A computed mutation series for a nanobody against the DUF2171 domain-containing protein from Methylovorus

The target was the DUF2171 domain-containing protein from Methylovorus, and the binder was a nanobody of 122 residues. Residues are numbered sequentially along each chain as shown, not by an antibody scheme.

Target sequence: MSVSHAILPGMPVLSAQNTKVGTVDGLEGTNLIKLTKDEQGQHHYIPKDWVASTDNAEVKLSCDEKRAVSEWLTQPN

Starting binder sequence: QVQLQESGGGSVQAGGSLTLSCAASGYTIKDYSAGWFRQAPGKENEGVAAIYPDGVSTTYADSVKGRFTISRDNAKDTVYLRMNSLKPEDTAIYYCASARLSYSGSDYEMYWGQGTQVTVSS

Predicted complex (target, then binder):
Amino acid sequence: MSVSHAILPGMPVLSAQNTKVGTVDGLEGTNLIKLTKDEQGQHHYIPKDWVASTDNAEVKLSCDEKRAVSEWLTQPN
Amino acid sequence: QVQLQESGGGSVQAGGSLTLSCAASGYTIKDYSAGWFRQAPGKENEGVAAIYPDGVSTTYADSVKGRFTISRDNAKDTVYLRMNSLKPEDTAIYYCASARLSYSGSDYEMYWGQGTQVTVSS
């Protein structure tokens, strides 16, 4: 399992269908990507394992948006 | 005034090595994450490697692991990509980028270089 890509702050995070899930704030620990605050001021965290590519300076996920939102974390585990 | 400038590109035979440099001017790079992207003709711009301000949080594309090493020298405001065991498939224009969350935490600064060509002959 090697999902290492170039993940930088400010890159958009897109679902497998290219809908916007969030924006990279940074890395959290060894396994998580921290997303910028949403409209409620909440950070969310997604596994790096979800990243399918970082082509075109975009973090493209392997899952759809509904799954990402249903499974993302509100604080690091 | 803020600028990233890549250097170190060129032509090399397969199996050879090159080291790319990315020098920041107009700011200090120590608070920025930095990375390398590459684009071969007719292909998507691919993320190659990234390094965070701590100097140890790094990521690499699967295609370059074990062959490429990203590093930084904050005293020189420079980021490096050491490329060993080069293959023709590594032929591309390599772009440097740096990025950080602004002081307030609500904005992002992201800067790009203009690219440097790497050509690997079989």
């Amino acid at each position: 399992m090697s999902v290492s890509h170039a993940i930088l702050p400010g890159m958009p995070v897109l679902s497998a269908q290219n809908t916007k899930v969030g924006t990279v704030d940074g890395l959290e620990g060894t396994n998580l990507i921290k997303l910028t605050k949403d409209e409620q001021g909440q950070h969310h965290y997604i596994p790096k394992d979800w990243v399918a590519s970082t082509d075109n300076a975009e973090v493209k996920l392997s899952c759809d948006e509904k799954r990402a939102v249903s499974e993302w974390l509100t604080q690091p585990n | 005034q803020v600028q990233l400038q890549e250097s170190g590109g060129g032509s090399v035979q397969a199996g050879g090595s090159l080291t790319l440099s990315c020098a920041a001017s107009g700011y200090t790079i120590k608070d920025y994450s930095a990375g390398w992207f590459r684009q071969a003709p007719g292909k998507e711009n691919e993320g190659v490697a990234a390094i965070y301000p701590d100097g140890v949080s790094t990521t690499y594309a699967d295609s370059v692991k074990g062959r490429f090493t990203i590093s930084r020298d904050n005293a020189k405001d420079t980021v490096y990509l050491r490329m060993n065991s080069l293959k023709p498939e590594d032929t591309a224009i390599y772009y440097c980028a740096s990025a950080r969350l602004s002081y307030s935490g609500s904005d992002y600064e992201m800067y790009w270089g203009q690219g440097t060509q790497v050509t690997v002959s079989s």

Every structure and every statement about binding below was computed, not measured, and whether any of these designs binds in reality is unknown.

Step 1 combined Ala34Phe in CDR1, Tyr52Phe in CDR2, and Ala99Ser + Leu101Lys in CDR3. The predicted effect of these four mutations on binding was favorable, and all four were carried forward. In the starting design, the binder's Tyr52 lay against the target's Pro9, Gly26 and Leu27 and hydrogen-bonded to the backbone of Ile7; Phe52 kept the three contacts but lost the bond. Ser99 replaced Ala99's contact with Pro9 by a hydrogen bond to that residue's backbone. Lys101 formed a salt bridge with the target's Asp25, where Leu101 had made only marginal contact. Phe34, like Ala34, just grazed Leu8. Elsewhere, Tyr60 and Asp62 gained hydrogen bonds to His5 and Ser4, while some contacts with Ala6 and a bond from Thr59 to His5 were lost. The new charge pair with Asp25 plausibly helped, but the four mutations were not separated.

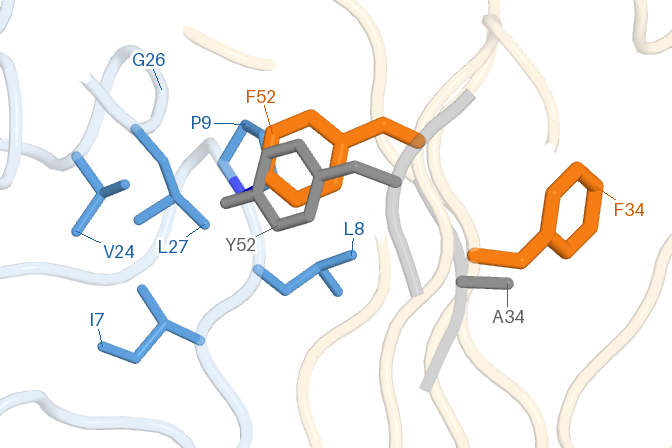
Close-up of Tyr52Phe and Ala34Phe, with the old side chains in gray, the new ones in orange and the target's Ile7, Leu8, Pro9, Val24, Gly26 and Leu27 in blue. Each close-up shows one of several predicted models, with close polar atoms joined by dashes; only those that persist from model to model count as bonds in the text.

Step 2 tried Ser33Leu in CDR1 + Phe52Ile in CDR2. Per the model, binding after this pair moved far downward relative to the current lead, which therefore stayed as it was. Ser33 had rested against the target's Pro9, and Phe52 against Pro9, Gly26 and Leu27. With both replaced, the prediction gave no dependable placement of the binder, so the new contacts cannot be read. The bulkier Leu33 may have fitted poorly beside Pro9, but this step alone could not say which mutation was responsible.

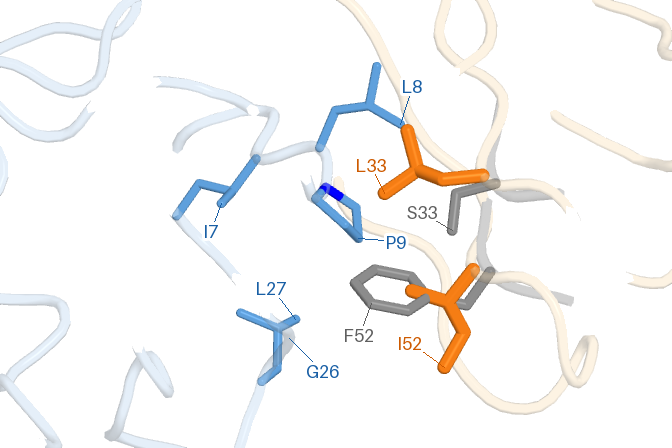
Close-up of Phe52Ile and Ser33Leu, the variant laid onto the earlier design's pose, with the target's Ile7, Leu8, Pro9, Gly26 and Leu27.

Step 3 paired the same Phe52Ile with Met110Leu in CDR3. With these two mutations, the predicted affinity of the binder for the target rose, and both were kept. The contacts do not explain the gain: Ile52 still touched Pro9 but gave up Gly26 and Leu27, and Leu110 met the target's Gly10 just as Met110 had. Credit cannot be divided between the two. The result did show that Ile52 was acceptable alongside Leu110, which shifts suspicion for the previous step toward Leu33 without proving it.

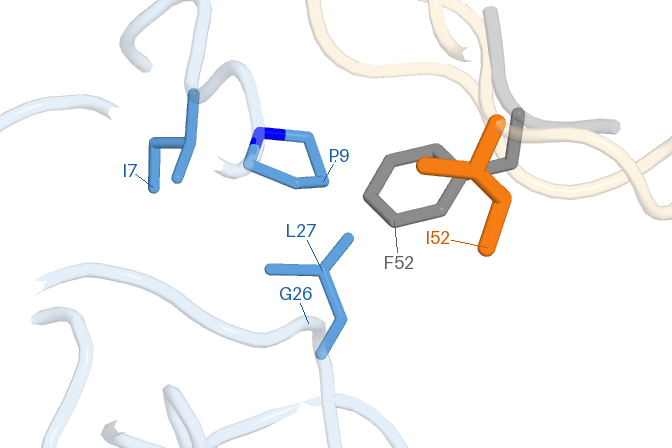
Close-up of Phe52Ile with the target's Ile7, Pro9, Gly26 and Leu27.

Step 4 changed two neighbors in CDR1, Ser33Gly + Phe34Asp. If the binder took on this pair, its engagement with the target would likely be impaired, and the current lead was retained. Gly33 kept only a marginal touch on Leu8 and Pro9 in place of Ser33's firmer contact with Pro9, while Asp34 grazed Leu8 as Phe34 had. Further away, Lys101 lost its salt bridge with Asp25, and Tyr60 and Asp62 lost hydrogen bonds to Ser4. New contacts from Tyr32 to Pro9 and from Ala50 to Ala6, and a bond from Thr59 to the backbone of His5, did not make up the difference. A charged Asp34 is probably a poor neighbor for the nonpolar Leu8, though the pair was not tested apart.

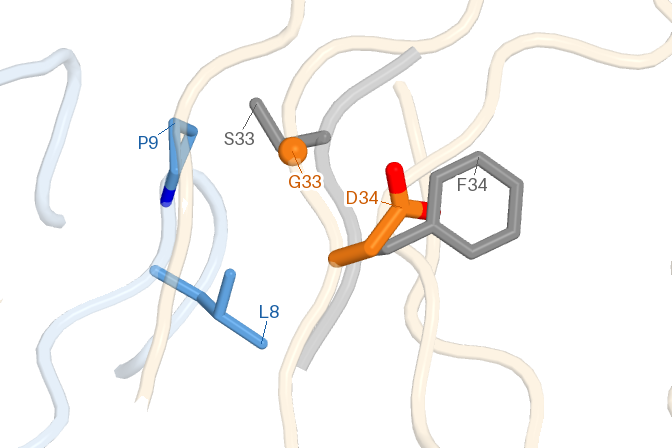
Close-up of Ser33Gly and Phe34Asp with the target's Leu8 and Pro9.

Step 5 brought together Phe34Ser in CDR1, Thr59Ser in CDR2, and Ala97Leu + Leu110Phe in CDR3. What this variant did to binding, relative to the current lead, was by prediction to reduce it greatly, and none of the four was kept. Several local contacts looked sound. Ser59 preserved Thr59's side-chain hydrogen bond to the backbone of Ile7, though not its contact with Ala6; Leu97 now pressed against Leu8; and Phe110 reached Met11 as well as Gly10. However, the binder's unchanged Tyr108 lost its contacts with Asp25 and Thr36, and Phe37 lost Leu8. The added bulk at 97 and 110 may have disturbed these neighbors, an inference the combined test cannot confirm.

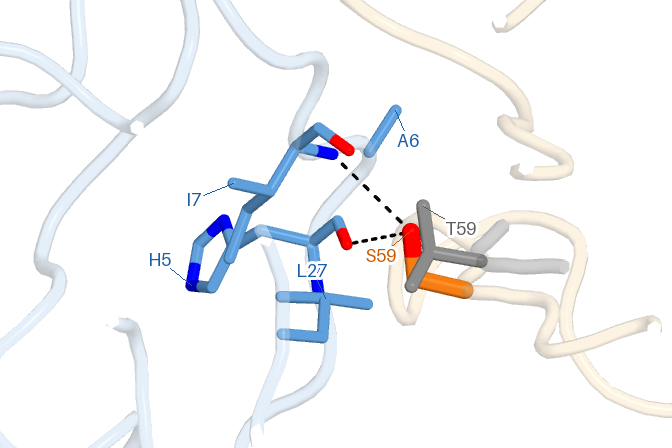
Close-up of Thr59Ser with the target's His5, Ala6, Ile7 and Leu27.

Step 6 made one change, Tyr108Lys in CDR3. The predicted interface with Tyr108Lys was likely far worse than that of the current lead, so Tyr108 remained. Its side chain had lain against the target's Pro9, Gly10, Asp25 and Thr36 and had hydrogen-bonded to both the backbone and the side chain of Asp25. With Lys108 the model reached no trustworthy placement. Lysine could in principle pair with Asp25's negative charge, but it has no aromatic ring, and that loss probably mattered more. Because this mutation stood alone, the drop can be assigned to position 108.

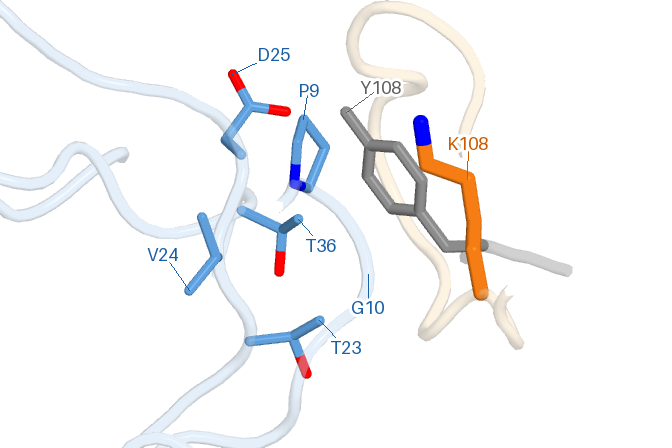
Close-up of Tyr108Lys with the target's Pro9, Gly10, Thr23, Val24, Asp25 and Thr36.

Step 7 joined Gly35Met in CDR1, Thr59Met in CDR2, and Lys101Tyr + Tyr108Ile in CDR3. The predicted effect of this set on binding was strongly detrimental, and the current lead stood. The binder also settled in a different pose. There, Met35 touched Leu8 and Met11, Met59 touched Leu8 and Pro9, and Tyr101 contacted Gly10 and Thr36 and hydrogen-bonded to Asp25. Ile108 met Pro12, Leu14 and Lys20 instead of Tyr108's former partners. Ile108 could not supply the side-chain hydrogen bonds of Tyr108, which may have contributed, but four mutations and a shifted pose prevent a firm assignment.

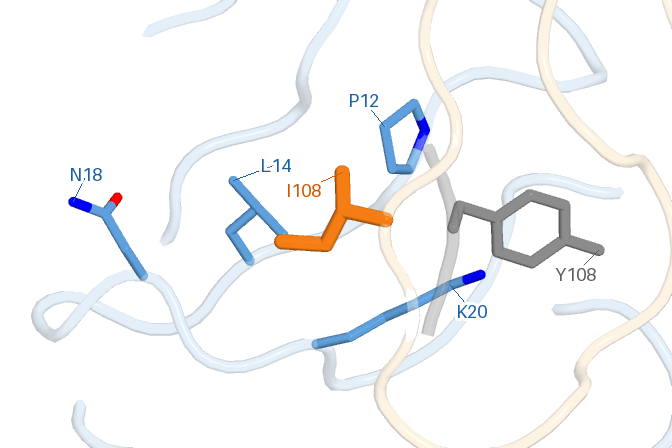
Close-up of Tyr108Ile, the old binder laid onto the new pose, with the target's Pro12, Leu14, Asn18 and Lys20.

Step 8 tested Ile52Leu in CDR2 by itself. Per the model, binding after Ile52Leu moved upward relative to the current lead, and Leu52 was carried forward. Both side chains rested against the target's Pro9, so the listed contacts do not account for the improvement. The two are equal in size and equally nonpolar, differing only in where they branch; a better fit of leucine's shape is possible but remains a guess. As a single change, though, the gain belongs to position 52.

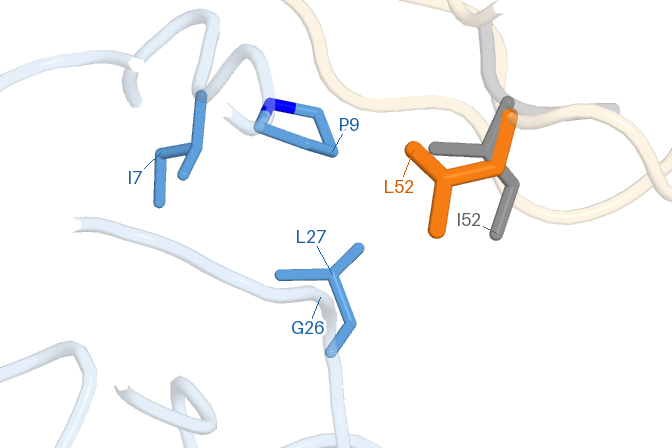
Close-up of Ile52Leu with the target's Ile7, Pro9, Gly26 and Leu27.

Step 9 combined Ser33Asn in CDR1 with Ser99Thr + Lys101Phe + Tyr108Arg in CDR3. With these four mutations, the predicted affinity of the binder for the target fell sharply, and all were dropped. Before the change, Ser33 touched Pro9, Ser99 hydrogen-bonded to Pro9's backbone, Lys101 held its salt bridge with Asp25, and Tyr108 made its broad set of contacts around Asp25. Afterwards no reliable pose emerged. Arg108, like Lys108 earlier, brought positive charge but no aromatic ring, a likely part of the trouble; the other three shares are unknown.

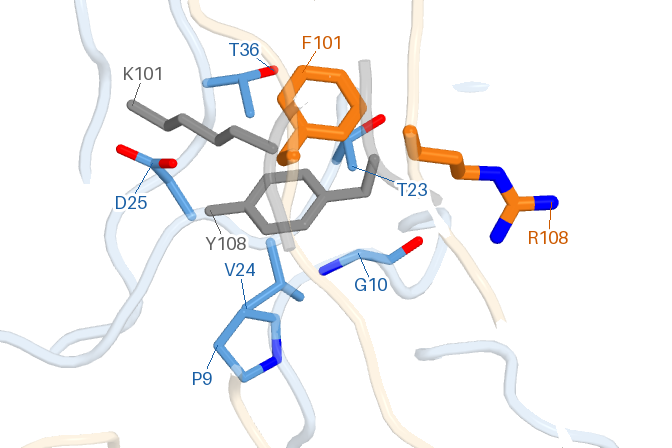
Close-up of Tyr108Arg and Lys101Phe, the variant laid onto the earlier design's pose, with the target's Pro9, Gly10, Thr23, Val24, Asp25 and Thr36.

Step 10 made the single mutation Thr59Tyr in CDR2. If the binder took on Thr59Tyr, its engagement with the target would likely be severely impaired, and Thr59 was kept. The small Thr59 side chain had hydrogen-bonded to the backbone of the target's Ile7. With Tyr59 the prediction no longer placed the binder with any confidence. Tyrosine also carries a hydroxyl group, so the lack of one is not the explanation; its much greater size is the likelier problem.

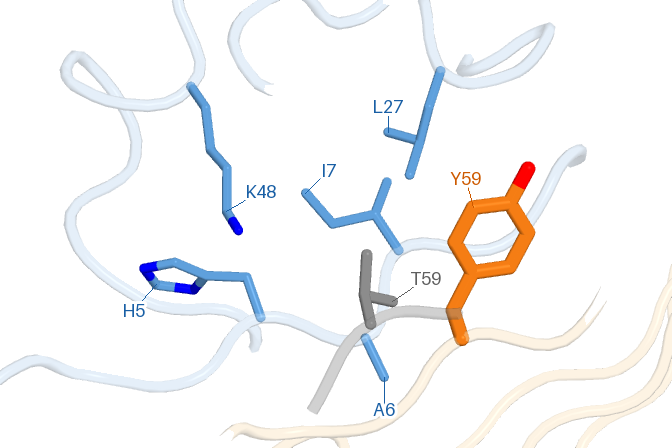
Close-up of Thr59Tyr with the target's His5, Ala6, Ile7, Leu27 and Lys48.

Step 11 gathered Phe34Met in CDR1, Leu52Tyr in CDR2, and Ala97Tyr + Lys101Thr in CDR3. What this variant did to binding, relative to the current lead, was by prediction to weaken it greatly, and it was set aside. Phe34 and Ala97 had only grazed Leu8, Leu52 had rested on Pro9, and Lys101 had bridged to Asp25. The variant gave no dependable pose. Thr101 carries no charge and could not restore that salt bridge, one plausible cause among four. Tyr52 had been present in the starting design, so its return cannot be blamed with confidence.

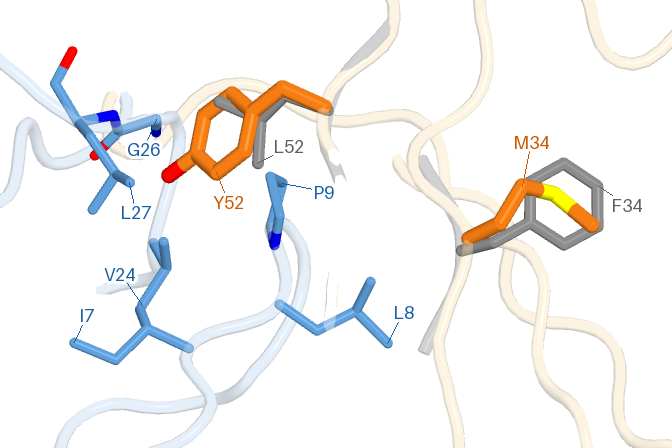
Close-up of Leu52Tyr and Phe34Met, the variant laid onto the earlier design's pose, with the target's Ile7, Leu8, Pro9, Val24, Gly26 and Leu27.

Step 12 returned to CDR3 with Tyr108Leu alone. The predicted interface with Tyr108Leu was likely far worse than that of the current lead, and tyrosine stayed. Tyr108 had combined contacts to Pro9, Gly10, Asp25 and Thr36 with hydrogen bonds to Asp25; the leucine variant had no well-defined pose. Leucine is nonpolar but cannot form side-chain hydrogen bonds. Taken with the failure of lysine, this suggests that neither greasy bulk nor polarity alone was enough here.

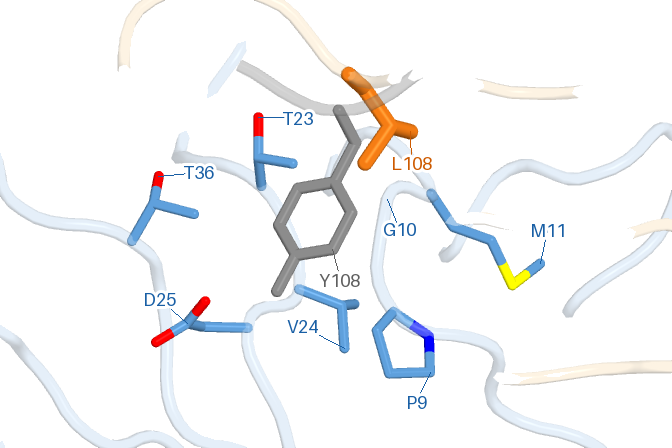
Close-up of Tyr108Leu, the variant laid onto the earlier design's pose, with the target's Pro9, Gly10, Met11, Thr23, Val24, Asp25 and Thr36.

Step 13 combined Asp31Thr in CDR1 with Lys101Tyr + Ser102Gly + Leu110Met in CDR3. The predicted effect of the set on binding was strongly detrimental, leaving the current lead in place. Positions 31 and 102 had no steady contact with the target before or after. Met110 kept Gly10 and added Leu8, yet Tyr101 made no lasting contact where Lys101 had bridged to Asp25. Loss of that charge pair is the clearest candidate, though not an isolated one.

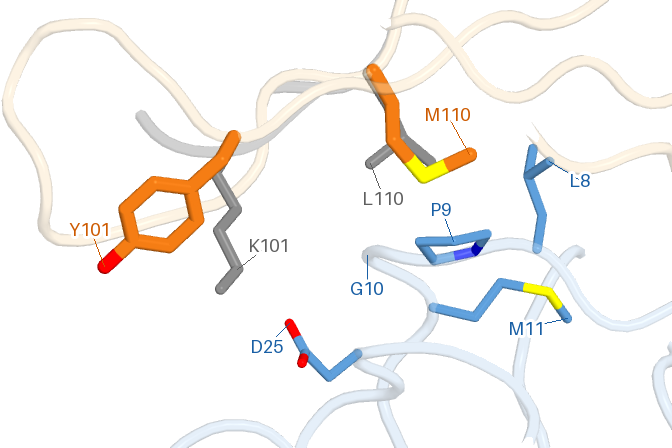
Close-up of Leu110Met and Lys101Tyr with the target's Leu8, Pro9, Gly10, Met11 and Asp25.

Step 14 joined Phe34Val in CDR1, Leu52His in CDR2, and Tyr108Asp + Leu110Tyr in CDR3. Per the model, binding after these four mutations moved far downward relative to the current lead, and none was adopted. They replaced the marginal touch of Phe34 on Leu8, Leu52's contact with Pro9, Leu110's with Gly10, and the whole Tyr108 network, and the model could not settle on a pose. Asp108 would place a negative charge near the target's own negative Asp25, so repulsion probably contributed.

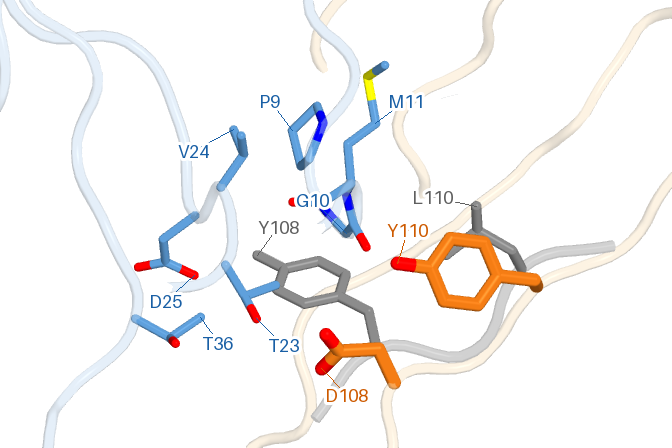
Close-up of Tyr108Asp and Leu110Tyr, the variant laid onto the earlier design's pose, with the target's Pro9, Gly10, Met11, Thr23, Val24, Asp25 and Thr36.

Step 15 paired Leu52Val in CDR2 with Lys101Pro in CDR3. With this pair, the predicted affinity of the binder for the target fell steeply, and both were rejected. Leu52 had rested on Pro9 and Lys101 had bridged to Asp25; the variant showed no trustworthy arrangement. Proline has no charge to offer Asp25, a likely handicap, while the part played by the smaller Val52 could not be separated.

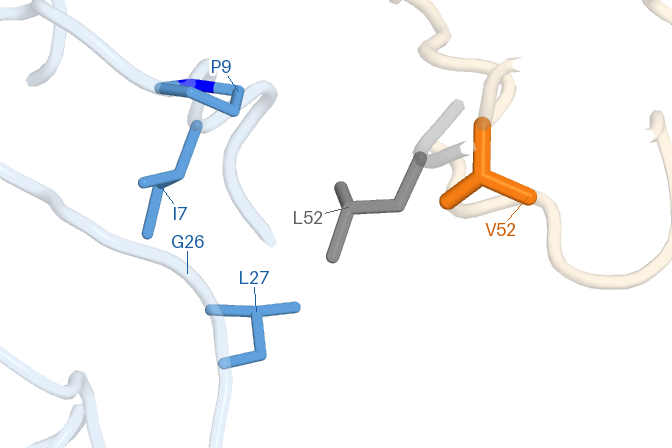
Close-up of Leu52Val with the target's Ile7, Pro9, Gly26 and Leu27.

Step 16 combined Ser33Asn in CDR1, Thr59Arg in CDR2, and Ser99Phe + Leu110Lys in CDR3. If the binder took on these four, its engagement with the target would likely be badly impaired, and the current lead was unchanged. Ser33 and Leu110 had touched Pro9 and Gly10, while Thr59 and Ser99 had hydrogen-bonded to the backbones of Ile7 and Pro9. No credible pose replaced them. Phe99 cannot form the side-chain hydrogen bond that Ser99 made, which may be one factor of several.

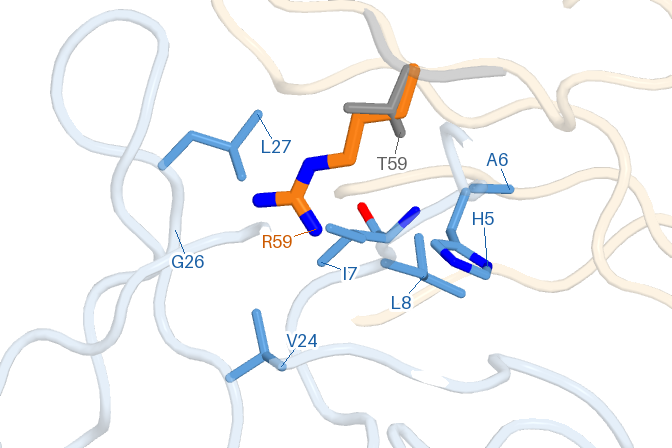
Close-up of Thr59Arg, the variant laid onto the earlier design's pose, with the target's His5, Ala6, Ile7, Leu8, Val24, Gly26 and Leu27.

The overall best design was therefore the one reached at step 8. It differed from the starting binder by Ala34Phe + Tyr52Leu + Ala99Ser + Leu101Lys + Met110Leu, and its binding was predicted to be far better than the start's.

Final binder sequence: QVQLQESGGGSVQAGGSLTLSCAASGYTIKDYSFGWFRQAPGKENEGVAAILPDGVSTTYADSVKGRFTISRDNAKDTVYLRMNSLKPEDTAIYYCASSRKSYSGSDYELYWGQGTQVTVSS

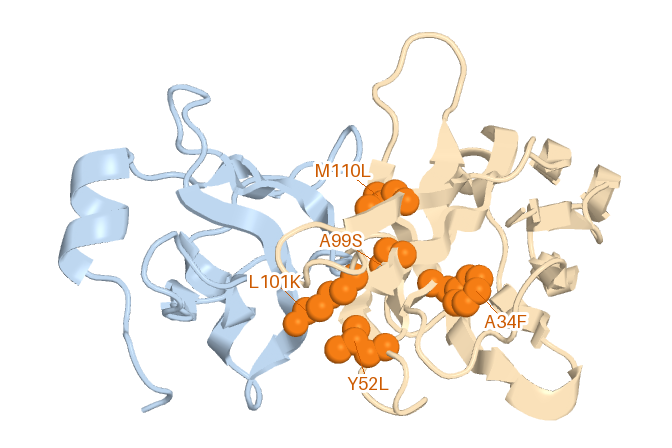
The whole final complex, with the target in pale blue, the binder in pale orange and the side chains that differ from the start as orange spheres.

Taken together, the predictions favor a binder that reads the target's stretch from Val3 to Gly10 and anchors itself at Asp25. The clearest requirement is tyrosine at position 108, where an aromatic ring and a hydrogen-bonding group serve Pro9, Gly10, Asp25 and Thr36 together. Lysine and leucine each failed there alone, and isoleucine, arginine and aspartate failed in combinations; phenylalanine was never tried. Position 59 favors a small side chain that can hydrogen-bond to the backbone of Ile7. Tyrosine failed there alone, and methionine and arginine in groups; serine kept the bond but sat in a failed group, so it remains unresolved.

Position 52, against Pro9, favors leucine over isoleucine, the one direct comparison. Valine, histidine and a return to tyrosine appeared only in failed combinations. At 101, a positive charge facing Asp25 looks valuable: every replacement for lysine was uncharged and every such variant was predicted to be far worse, though always with other changes present. Serine is the sensible choice at 33, beside Pro9, and at 99, where it bonds to that residue's backbone, but its alternatives were never isolated. Leucine at 110 and phenylalanine at 34 also belong to the best design, with their own contributions unproven.

Framework residues complete the predicted interface. Phe37 and Trp112 cover Ala57, Glu44 and Asn45 hydrogen-bond to Asn56, and Tyr60 and Asp62 bond to His5 and Ser4. None was mutated, so keeping them is prudent, not demonstrated. What the predictions advise against most clearly is replacing Tyr108 or placing a large side chain at 59; with less certainty, they also caution against removing the charge at 101.